Substitutions in an antibody Fv against ribosomal protein uS19

The target is small ribosomal subunit protein uS19 from Brachyspira hyodysenteriae: MSRSIKKGPFVDKNLFKKIQAGDNKHQIKTYSRASTIIPEMIGFTINVHNGKTFVAVYIQENMIGHKLGEFAPTRKFISHAGAAKVGKK

The starting Fv, with VH and VL each numbered sequentially: VH: EVQLVESGGGLVQPGGSLRLSCAASGFTFSENSMNWVRQAPGKGLEWVGEIKSKNRGYTTHYAESVKGRFTISRDDSKNSLYLQMNSLKTEDTAVYYCARKYGFLDDGNYYSFNFDPWGQGTTVTVSS VL: DIVMTQTPLSLSVTPGQPASISCKSSQSLTVGDVMTFLNWVLQKPGQSPQRLIYEVSNRASGVPDRFSGSGSGTDFTLKISRVEAEDVGVYYCMQILKGYTFGQGTKLEIK

Structure prediction before any mutation:
Amino acid sequence: MSRSIKKGPFVDKNLFKKIQAGDNKHQIKTYSRASTIIPEMIGFTINVHNGKTFVAVYIQENMIGHKLGEFAPTRKFISHAGAAKVGKK
Amino acid sequence: EVQLVESGGGLVQPGGSLRLSCAASGFTFSENSMNWVRQAPGKGLEWVGEIKSKNRGYTTHYAESVKGRFTISRDDSKNSLYLQMNSLKTEDTAVYYCARKYGFLDDGNYYSFNFDPWGQGTTVTVSS
Amino acid sequence: DIVMTQTPLSLSVTPGQPASISCKSSQSLTVGDVMTFLNWVLQKPGQSPQRLIYEVSNRASGVPDRFSGSGSGTDFTLKISRVEAEDVGVYYCMQILKGYTFGQGTKLEIK
């Protein structure tokens, strides 16, 4: 137990390996919505599962420290067509 | 063992050129950003520049003091980092270190790591 | 550019006594309240620099527990609870948030 040492934020091990390898910069898929966006991810497109499909998330500097799932909301069909116009899928 | 070994230092006159090398071993060189840091005699550490890994397009960044005169390059097939120094000035006299920047996971927690390892350094003396 | 300012620049300590080094940054090094991009580096006499503390408070492998780091935002402190002869050298704080900037260094000597 390292109570006196601040633990870093969570990142999925498999996702981290894919980021380090970098060979498929635009084809990375993950289910890890809880992973924290870290500097190594900047410039990647990470396809994050939202419960039904993978949502492409292009990683920018202002996203660092947020969780991947924040940018891949759970998709729900709703009768309000305006909600579907909020942003890019 | 992760190691970095610099070479190519020497005595050069102002306005001259010199090329430094840094040989890497014990890690996957192509996956890591690499840096040059220098230390003038009796002075503190000064960052010189960075070249990013292959997956970040090998982009380079330089300290203002060397911009336009120094060029960082790498050859991943040789696990080697280079610093081409042109238009050298007496204030470029320093020990030059190469260093790896490396982030890592420990039990699923991310840590943005500082420079590790550092090389042993190679000395550049610019003197008329 | 992020300026790193260390105080003191020189420190002479009787063995067994504590030492404290302050480092201040010109802007916050904490992003999203989860990551702080502040490291400490030690350069012992005649040696190349080596990592000491990463992300404010985490000791690098092989660093004794008498070394501790603390702080947040713009204000950081490195403490040595009991200075030993092997602790002599120059201590640098270093930010890695935006570019890479070192503090001026603090030279620790035994008195």
């Amino acid at each position: 137990m390292s109570r006196s040492i601040k633990k870093g934020p969570f990142v999925d091990k498999n996702l981290f390996k894919k980021i380090q390898a970098g060979d498929n910069k635009h084809q990375i898929k993950t289910y890890s919505r809880a992973s924290t966006i870290i500097p190594e991810m900047i410039g990647f497109t990470i396809n994050v599962h939202n419960g039904k499909t993978f949502v492409a998330v292009y990683i920018q500097e202002n996203m660092i420290g947020h969780k991947l799932g924040e940018f891949a909301p759970t998709r729900k069909f709703i009768s309000h067509a305006g909600a579907a116009k909020v942003g890019k899928k | 063992e992760v190691q970095l070994v610099e070479s190519g230092g020497g005595l050069v006159q102002p306005g001259g050129s010199l090329r430094l090398s840094c040989a890497a071993s014990g890690f996957t060189f192509s996956e890591n950003s690499m840096n040059w840091v220098r230390q003038a005699p009796g002075k503190g550490l000064e960052w010189v520049g960075e070249i990013k890994s292959k997956n970040r397009g090998y982009t380079t960044h330089y300290a203002e003091s060397v911009k336009g005169r120094f060029t960082i390059s790498r050859d991943d097939s040789k696990n080697s980092l280079y610093l081409q120094m042109n238009s050298l000035k007496t204030e470029d006299t320093a020990v030059y270190y190469c260093a790896r920047k490396y982030g890592f996971l420990d039990d699923g927690n991310y840590y943005s790591f500082n420079f590790d390892p550092w090389g042993q350094g190679t000395t550049v003396t610019v003197s008329s | 550019d992020i300026v790193m300012t260390q105080t003191p620049l020189s420190l002479s300590v009787t063995p067994g006594q504590p030492a404290s080094i302050s480092c201040k940054s010109s802007q916050s090094l904490t992003v999203g309240d989860v990551m702080t991009f502040l490291n400490w580096v030690l350069q012992k006499p005649g040696q190349s620099p080596q990592r000491l503390i990463y992300e404010v408070s985490n000791r690098a492998s092989g660093v004794p527990d008498r070394f501790s780091g603390s702080g947040s935002g713009t204000d950081f402190t490195l403490k040595i609870s009991r200075v030993e002869a092997e602790d002599v050298g120059v201590y640098y704080c270093m930010q890695i948030l935006k570019g890479y900037t070192f503090g001026q260094g603090t030279k620790l000597e035994i008195k």

All structures and changes in binding described here are computed predictions, not measurements.

Problem 1. In the starting parent, VH Arg56 touches target Glu40 and hydrogen-bonds to its backbone, while VH Tyr111 lies against target Lys7 and Gly8. Would VH Arg56His/Tyr111Leu tighten or loosen the grip on the target?

Solution. Loosen it, by prediction, so the parent stays. The variant cannot be placed reliably on the target, and neither substitution can be blamed alone.

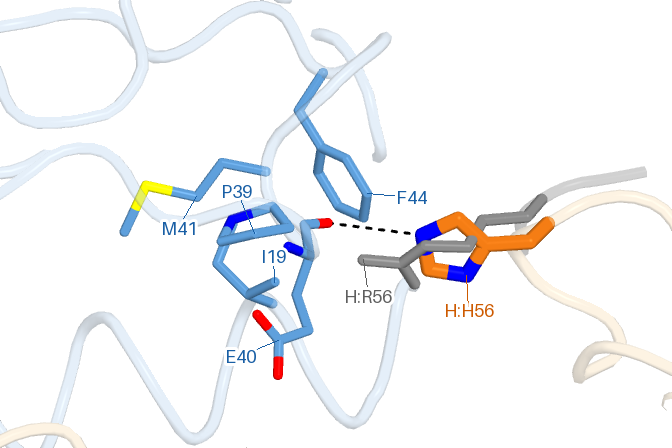
VH Arg56His near target Pro39, Glu40 and Phe44, with the old side chain gray, the new one orange and target residues blue. Each close-up shows one of several predicted models, with close polar atoms joined by dashes; a bond that most other predictions lack is treated as absent in the text.

Problem 2. VH Glu31 touches target Gln20, and VL Met35 touches target Pro9 and Ile64. Would the VH Glu31Trp/VL Met35Ile variant hurt the binder's grip?

Solution. No, it is predicted to improve it greatly, and it becomes the parent. VH Trp31 covers target Gln20 and Ala21, while VL Ile35 keeps only Pro9. The binder shifts, and VH Asn109 replaces VH Gly108 as the backbone partner of target Val11. A broad ring may suit this helical surface, though the paired substitutions leave the credit open.

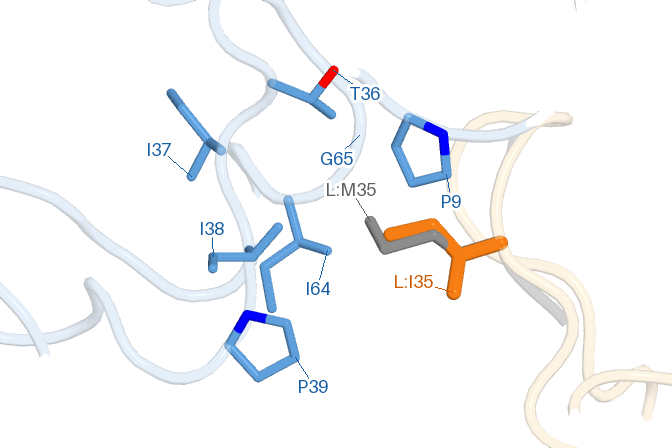
VL Met35Ile beside target Pro9, Pro39 and Ile64.

Problem 3. VL Gly32 grazes target Ile64 and Gly65, and VL Ile35 rests on target Pro9. Does VL Gly32Arg/Ile35Met show enhanced affinity over the parent?

Solution. No, predicted affinity is comparable, and the parent is kept. VL Arg32 hydrogen-bonds to target His66 and the backbone of Asn62 and Ile64, and VL Met35 still meets Pro9. The new bonds may only repay the cost of taking arginine out of water.

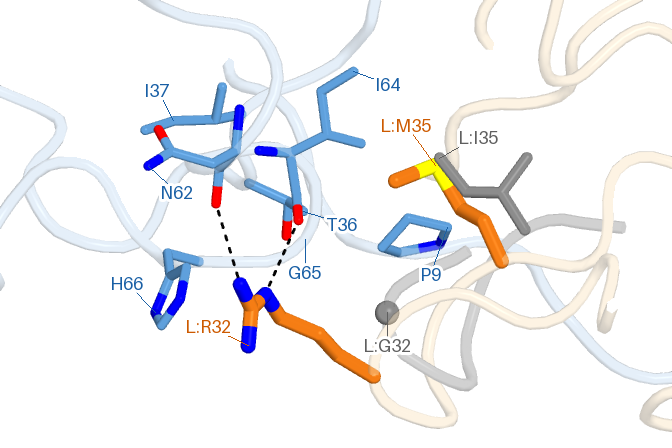
VL Gly32Arg/Ile35Met with target Pro9, Asn62, Ile64 and His66.

Problem 4. VH Trp31 lies across target Gln20 and Ala21. A quick check on VH Trp31Glu: gain, loss, or wash?

Solution. A large predicted loss, so tryptophan stays. Glutamate hardly reaches either residue, and the binder shifts, returning target Val11 to VH Gly108. This points to VH Trp31 as the main source of the earlier gain, perhaps because it steadies this parent's pose.

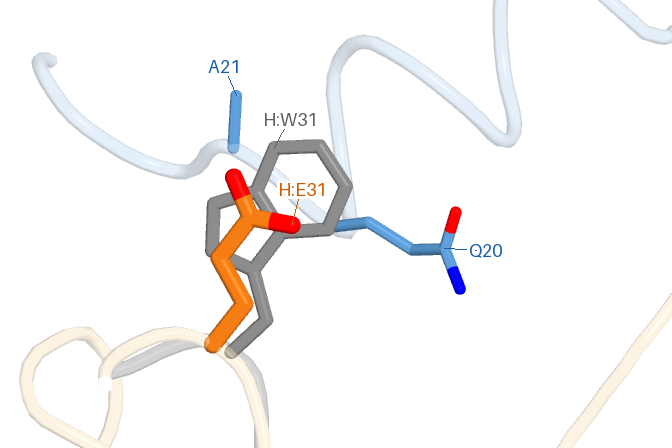
VH Trp31Glu beside target Gln20 and Ala21.

Problem 5. VH Asn55 hydrogen-bonds to target Ile19 and Lys25 and touches Phe44. The VH Gly103 backbone bonds to target Glu40, and VL Gly32 skims target Ile64 and Gly65. Would VH Asn55Ala/VH Gly103Val/VL Gly32Arg tighten or loosen the grip?

Solution. Tighten it, as modelled, and all three carry forward. VH Ala55 gives up the Ile19 bond, VH Val103 nestles against target Phe16 and Glu40, and VL Arg32 reaches target Gly65 and His66. The pose moves, and VH Lys101 forms a salt bridge with Glu40, while target Val11 pairs with VH Gly108. Added nonpolar packing and charge pairing plausibly help, but no substitution is isolated.

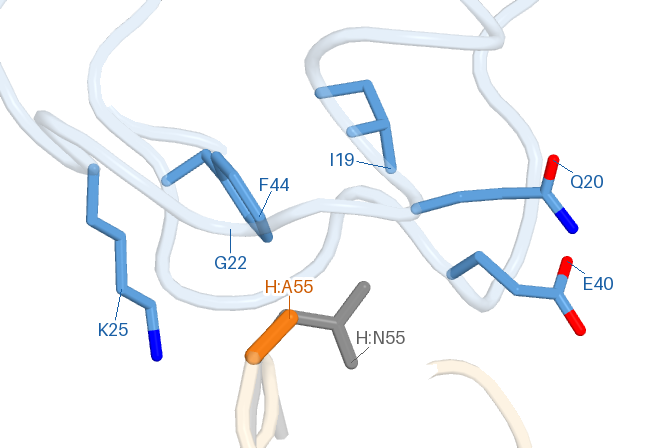
VH Asn55Ala among target Ile19, Lys25 and Phe44.

Problem 6. In the new parent, VH Trp31 still covers target Gln20 and Ala21. Would VH Trp31Glu hurt the grip here?

Solution. No, binding is expected to hold steady, and the parent stays. This time glutamate keeps both contacts. The three substitutions just adopted may hold the binder well enough to make the large ring dispensable.

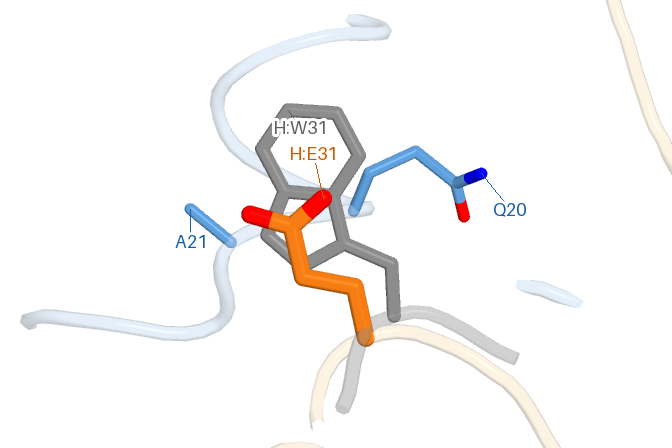
VH Trp31Glu facing target Gln20 and Ala21.

Problem 7. VH Gly108 shares a backbone hydrogen bond with target Val11. Does VH Gly108Asn show enhanced affinity over the parent?

Solution. Yes, predicted affinity is enhanced, making this the parent. VH Asn108 itself only brushes target Phe10, but its loop, CDR-H3, slides along the target by a residue. VH Asn109 now pairs with Val11, VH Tyr110 lies over target Gly8 to Phe10, and VH Tyr111 sits among target Pro9, Ile38, Pro39 and Glu40. Replacing a flexible glycine probably favors this arrangement.

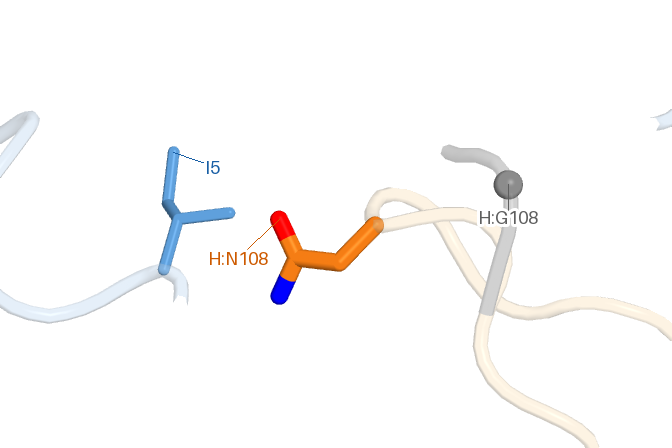
VH Gly108Asn near target Ile5, with the old binder laid onto the new pose.

Problem 8. VH Trp31 touches target Gln20 and Ala21, the VH Ala55 backbone bonds to target Lys25, and VH Arg56 bonds to the target Pro39 backbone and touches Glu40. Is VH Trp31Tyr/Ala55Asn/Arg56Lys a gain, a loss, or a wash?

Solution. A predicted wash, which is not adopted. VH Tyr31 covers the same pair, VH Asn55 adds bonds to the backbone of target Ile19 and Gln20, and VH Lys56 bonds to that of Pro39 and Ile42. Ring for ring and charge for charge likely preserve what matters, and extra hydrogen bonds again bring no evident benefit.

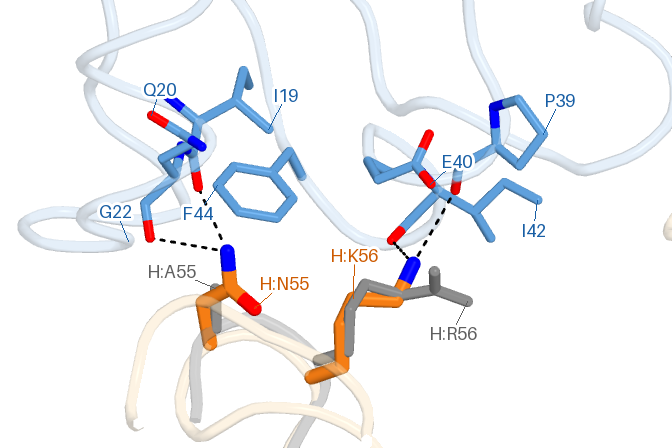
VH Ala55Asn/Arg56Lys with target Ile19, Gln20, Pro39 and Ile42.

Problem 9. VH Asn108 brushes target Phe10, while VH Tyr111 fits against target Pro9, Ile38 and Pro39 and hydrogen-bonds to Glu40. Would VH Asn108Tyr/Tyr111Lys tighten or loosen the grip?

Solution. Loosen it greatly, by prediction, so the parent stands. No dependable pose emerges. Lysine is probably a poor stand-in for a ring among prolines and isoleucine, although the bulk added at VH 108 may also contribute.

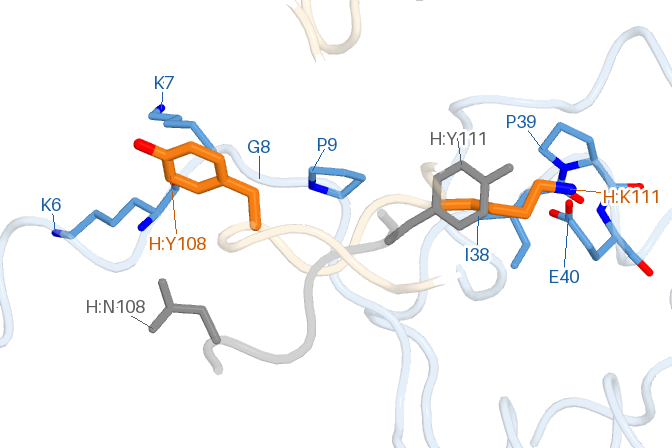
VH Asn108Tyr/Tyr111Lys laid onto the parent's pose, near target Pro9, Ile38, Pro39 and Glu40.

Problem 10. VH Phe104 makes only glancing contact with target Phe16. Would VH Phe104Pro hurt the grip?

Solution. Yes, it is predicted to weaken binding sharply, and it is dropped. Proline grazes Phe16 too, so contacts do not explain the loss. Its constrained backbone and missing amide hydrogen may strain the loop.

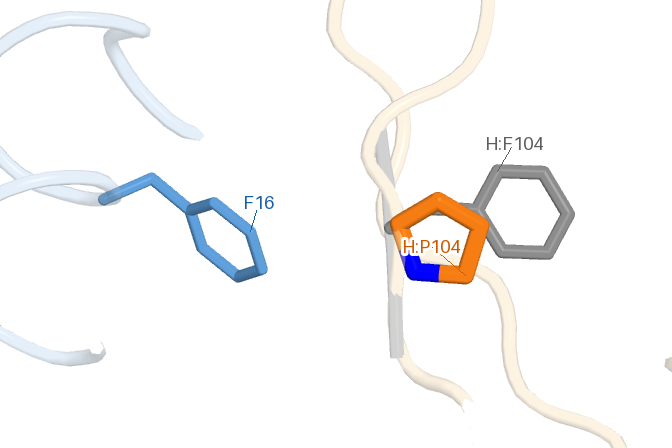
VH Phe104Pro beside target Phe16.

Problem 11. VH Lys101 and VH Tyr111 both engage target Glu40, and VH Tyr110 covers target Gly8 to Phe10 while bonding to the Lys6 backbone. Does VH Lys101Gln/Tyr110Arg/Tyr111Glu show enhanced affinity?

Solution. No, computed affinity is greatly diminished, and the parent remains. The pose is too uncertain to read. Likely causes include losing the salt bridge, removing both rings and putting a negative charge near target Glu40, but they cannot be separated.

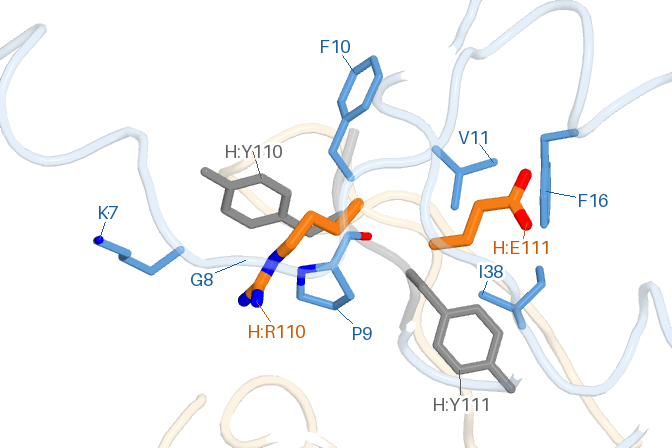
VH Tyr110Arg/Tyr111Glu laid onto the parent's pose, near target Gly8, Pro9, Phe10 and Ile38.

Problem 12. VH Phe104 sits at the edge of target Phe16. A quick check on VH Phe104Trp: gain, loss, or wash?

Solution. A wash, as modelled, so phenylalanine stays. Tryptophan scarcely meets Phe16 either. Elsewhere VH Trp31 loses target Ala21 and VL Arg32 loses its bonds to the target backbone, at no apparent cost. Another aromatic residue presumably preserves the loop's shape where proline does not.

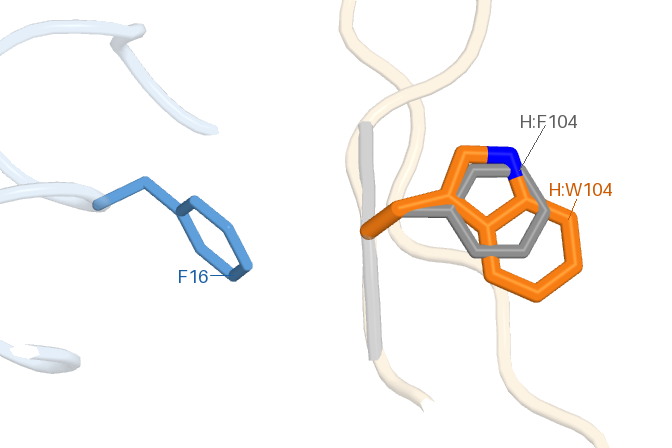
VH Phe104Trp beside target Phe16.

Problem 13. VH Asn109 touches target Phe10 and pairs with the Val11 backbone, and VH Tyr110 bonds to target Lys6 from its seat over Gly8 to Phe10. Would VH Asn109Thr/Tyr110Phe tighten or loosen the grip?

Solution. Loosen it greatly, the prediction says, and the parent is kept. The loop slips back: VH Asn108 pairs with Val11, VH Thr109 moves to Gly8, and VH Phe110 displaces VH Tyr111 from target Pro9 and Ile38. Phenylalanine has no hydroxyl to offer target Glu40 there, which may matter, though either substitution could drive the slip.

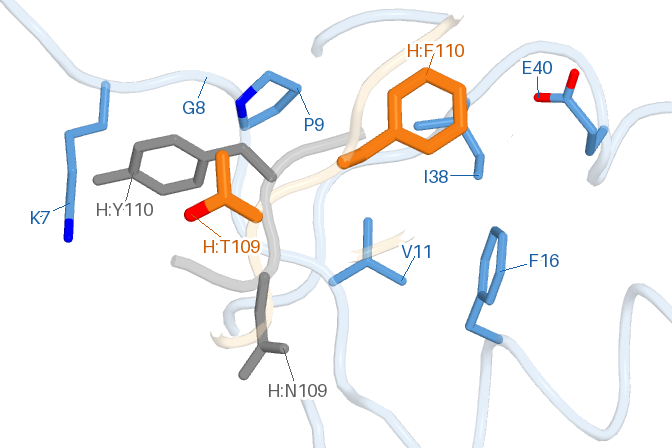
VH Asn109Thr/Tyr110Phe with target Gly8, Pro9, Phe16, Ile38 and Glu40.

Problem 14. VH Phe104 grazes target Phe16, VH Leu105 presses against target Val11, Lys13 and Phe16, and VH Asn109 meets target Phe10 and Val11. Would VH Phe104Arg/Leu105Val/Asn109Tyr hurt the grip?

Solution. Yes, predicted binding is far weaker, so none is kept. All three positions retain their partners, and VH Tyr109 even adds target Asp12 and Lys13. However, VH Trp31, Tyr110 and Tyr111 lose touch with target Ala21, Phe10 and Pro39, respectively. The overall fit may be looser, but the contacts identify no single cause.

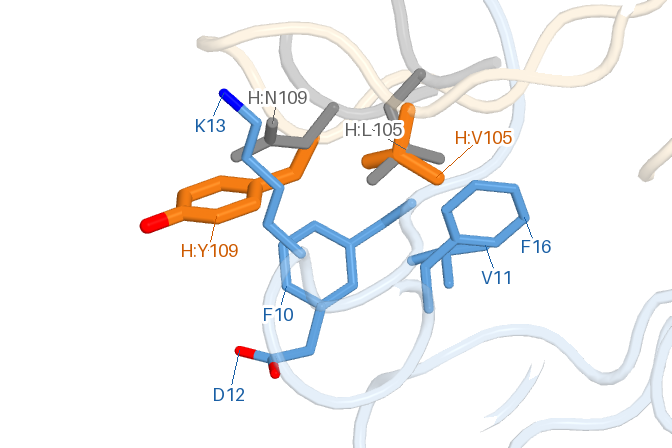
VH Leu105Val/Asn109Tyr with target Phe10, Val11, Asp12, Lys13 and Phe16.

Problem 15. VL Ile35 rests on target Pro9. Does VL Ile35Arg show enhanced affinity over the parent?

Solution. No, predicted affinity is diminished, and isoleucine stays. Arginine still touches Pro9, but VL Val31 loses target Ile64 and VL Phe37 loses target Pro39. A long, charged side chain seems to disturb this nonpolar patch.

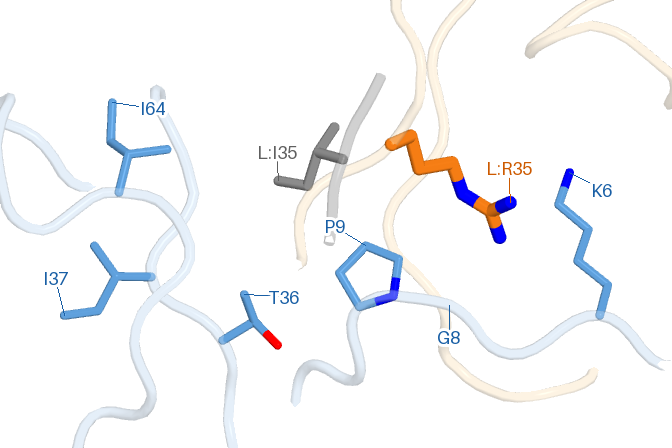
VL Ile35Arg near target Pro9, Ile37 and Ile64.

Problem 16. VH Val103 sits against target Phe16 and Glu40. Is VH Val103Lys a gain, a loss, or a wash?

Solution. A large predicted loss, so valine stays. The variant has no trustworthy pose. Although Glu40 offers an opposite charge, lysine may be too long and polar for the space beside Phe16, and VH Lys101 already pairs with that glutamate.

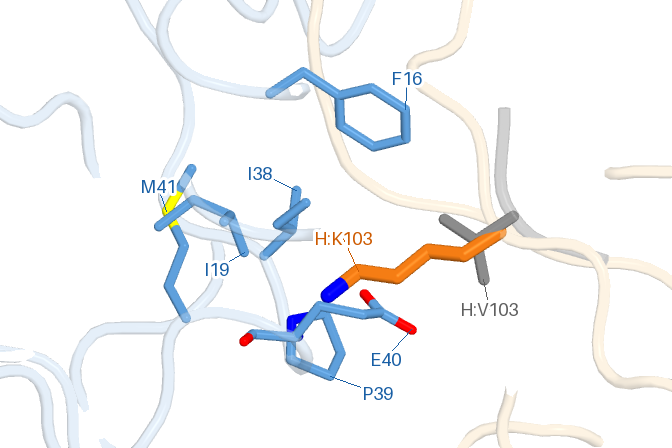
VH Val103Lys laid onto the parent's pose, near target Phe16, Ile19 and Glu40.

The best design is the variant from Problem 7, which is predicted to bind far better than the start and has a confidently modelled interface. It carries VH Glu31Trp/Asn55Ala/Gly103Val/Gly108Asn and VL Gly32Arg/Met35Ile.

Its sequence: VH: EVQLVESGGGLVQPGGSLRLSCAASGFTFSWNSMNWVRQAPGKGLEWVGEIKSKARGYTTHYAESVKGRFTISRDDSKNSLYLQMNSLKTEDTAVYYCARKYVFLDDNNYYSFNFDPWGQGTTVTVSS VL: DIVMTQTPLSLSVTPGQPASISCKSSQSLTVRDVITFLNWVLQKPGQSPQRLIYEVSNRASGVPDRFSGSGSGTDFTLKISRVEAEDVGVYYCMQILKGYTFGQGTKLEIK

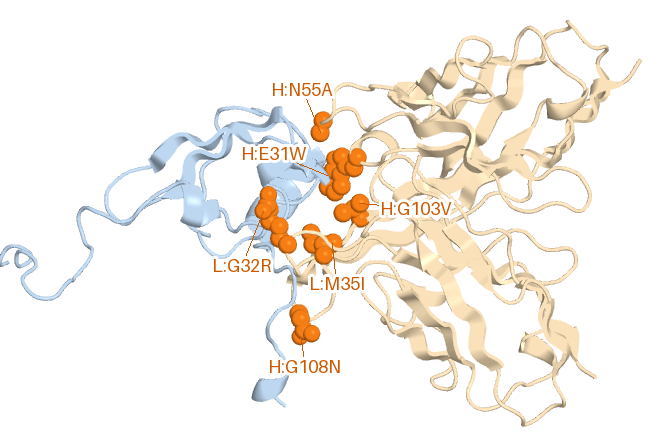
The whole final complex, with the target pale blue, the binder pale orange and side chains that differ from the start as orange spheres.

Against this target, the predictions favor an interface carried by CDR-H3. They favor tyrosines at VH 110 and 111 around target Pro9, with the second reaching Glu40, and asparagines at VH 108 and 109, with the second paired to the target Val11 backbone. Target Phe16 is met by a compact nonpolar residue at VH 103 and leucine at VH 105, and Glu40 by lysine at VH 101. Several of these preferences rest on combined substitutions. An aromatic residue suits VH 104 despite its slight contact.

Around that loop, the predictions favor a nonpolar residue at VL 35 and an aromatic ring at VH 31, which matters greatly in one parent and little in another. VH 55 accepts alanine or asparagine, VH 56 arginine or lysine, and VL 32 arginine, though added hydrogen bonds at these positions do not reliably improve predicted binding. The predictions disfavor lysine at VH 103, proline at VH 104, arginine at VL 35, and combinations that remove or displace VH Tyr111.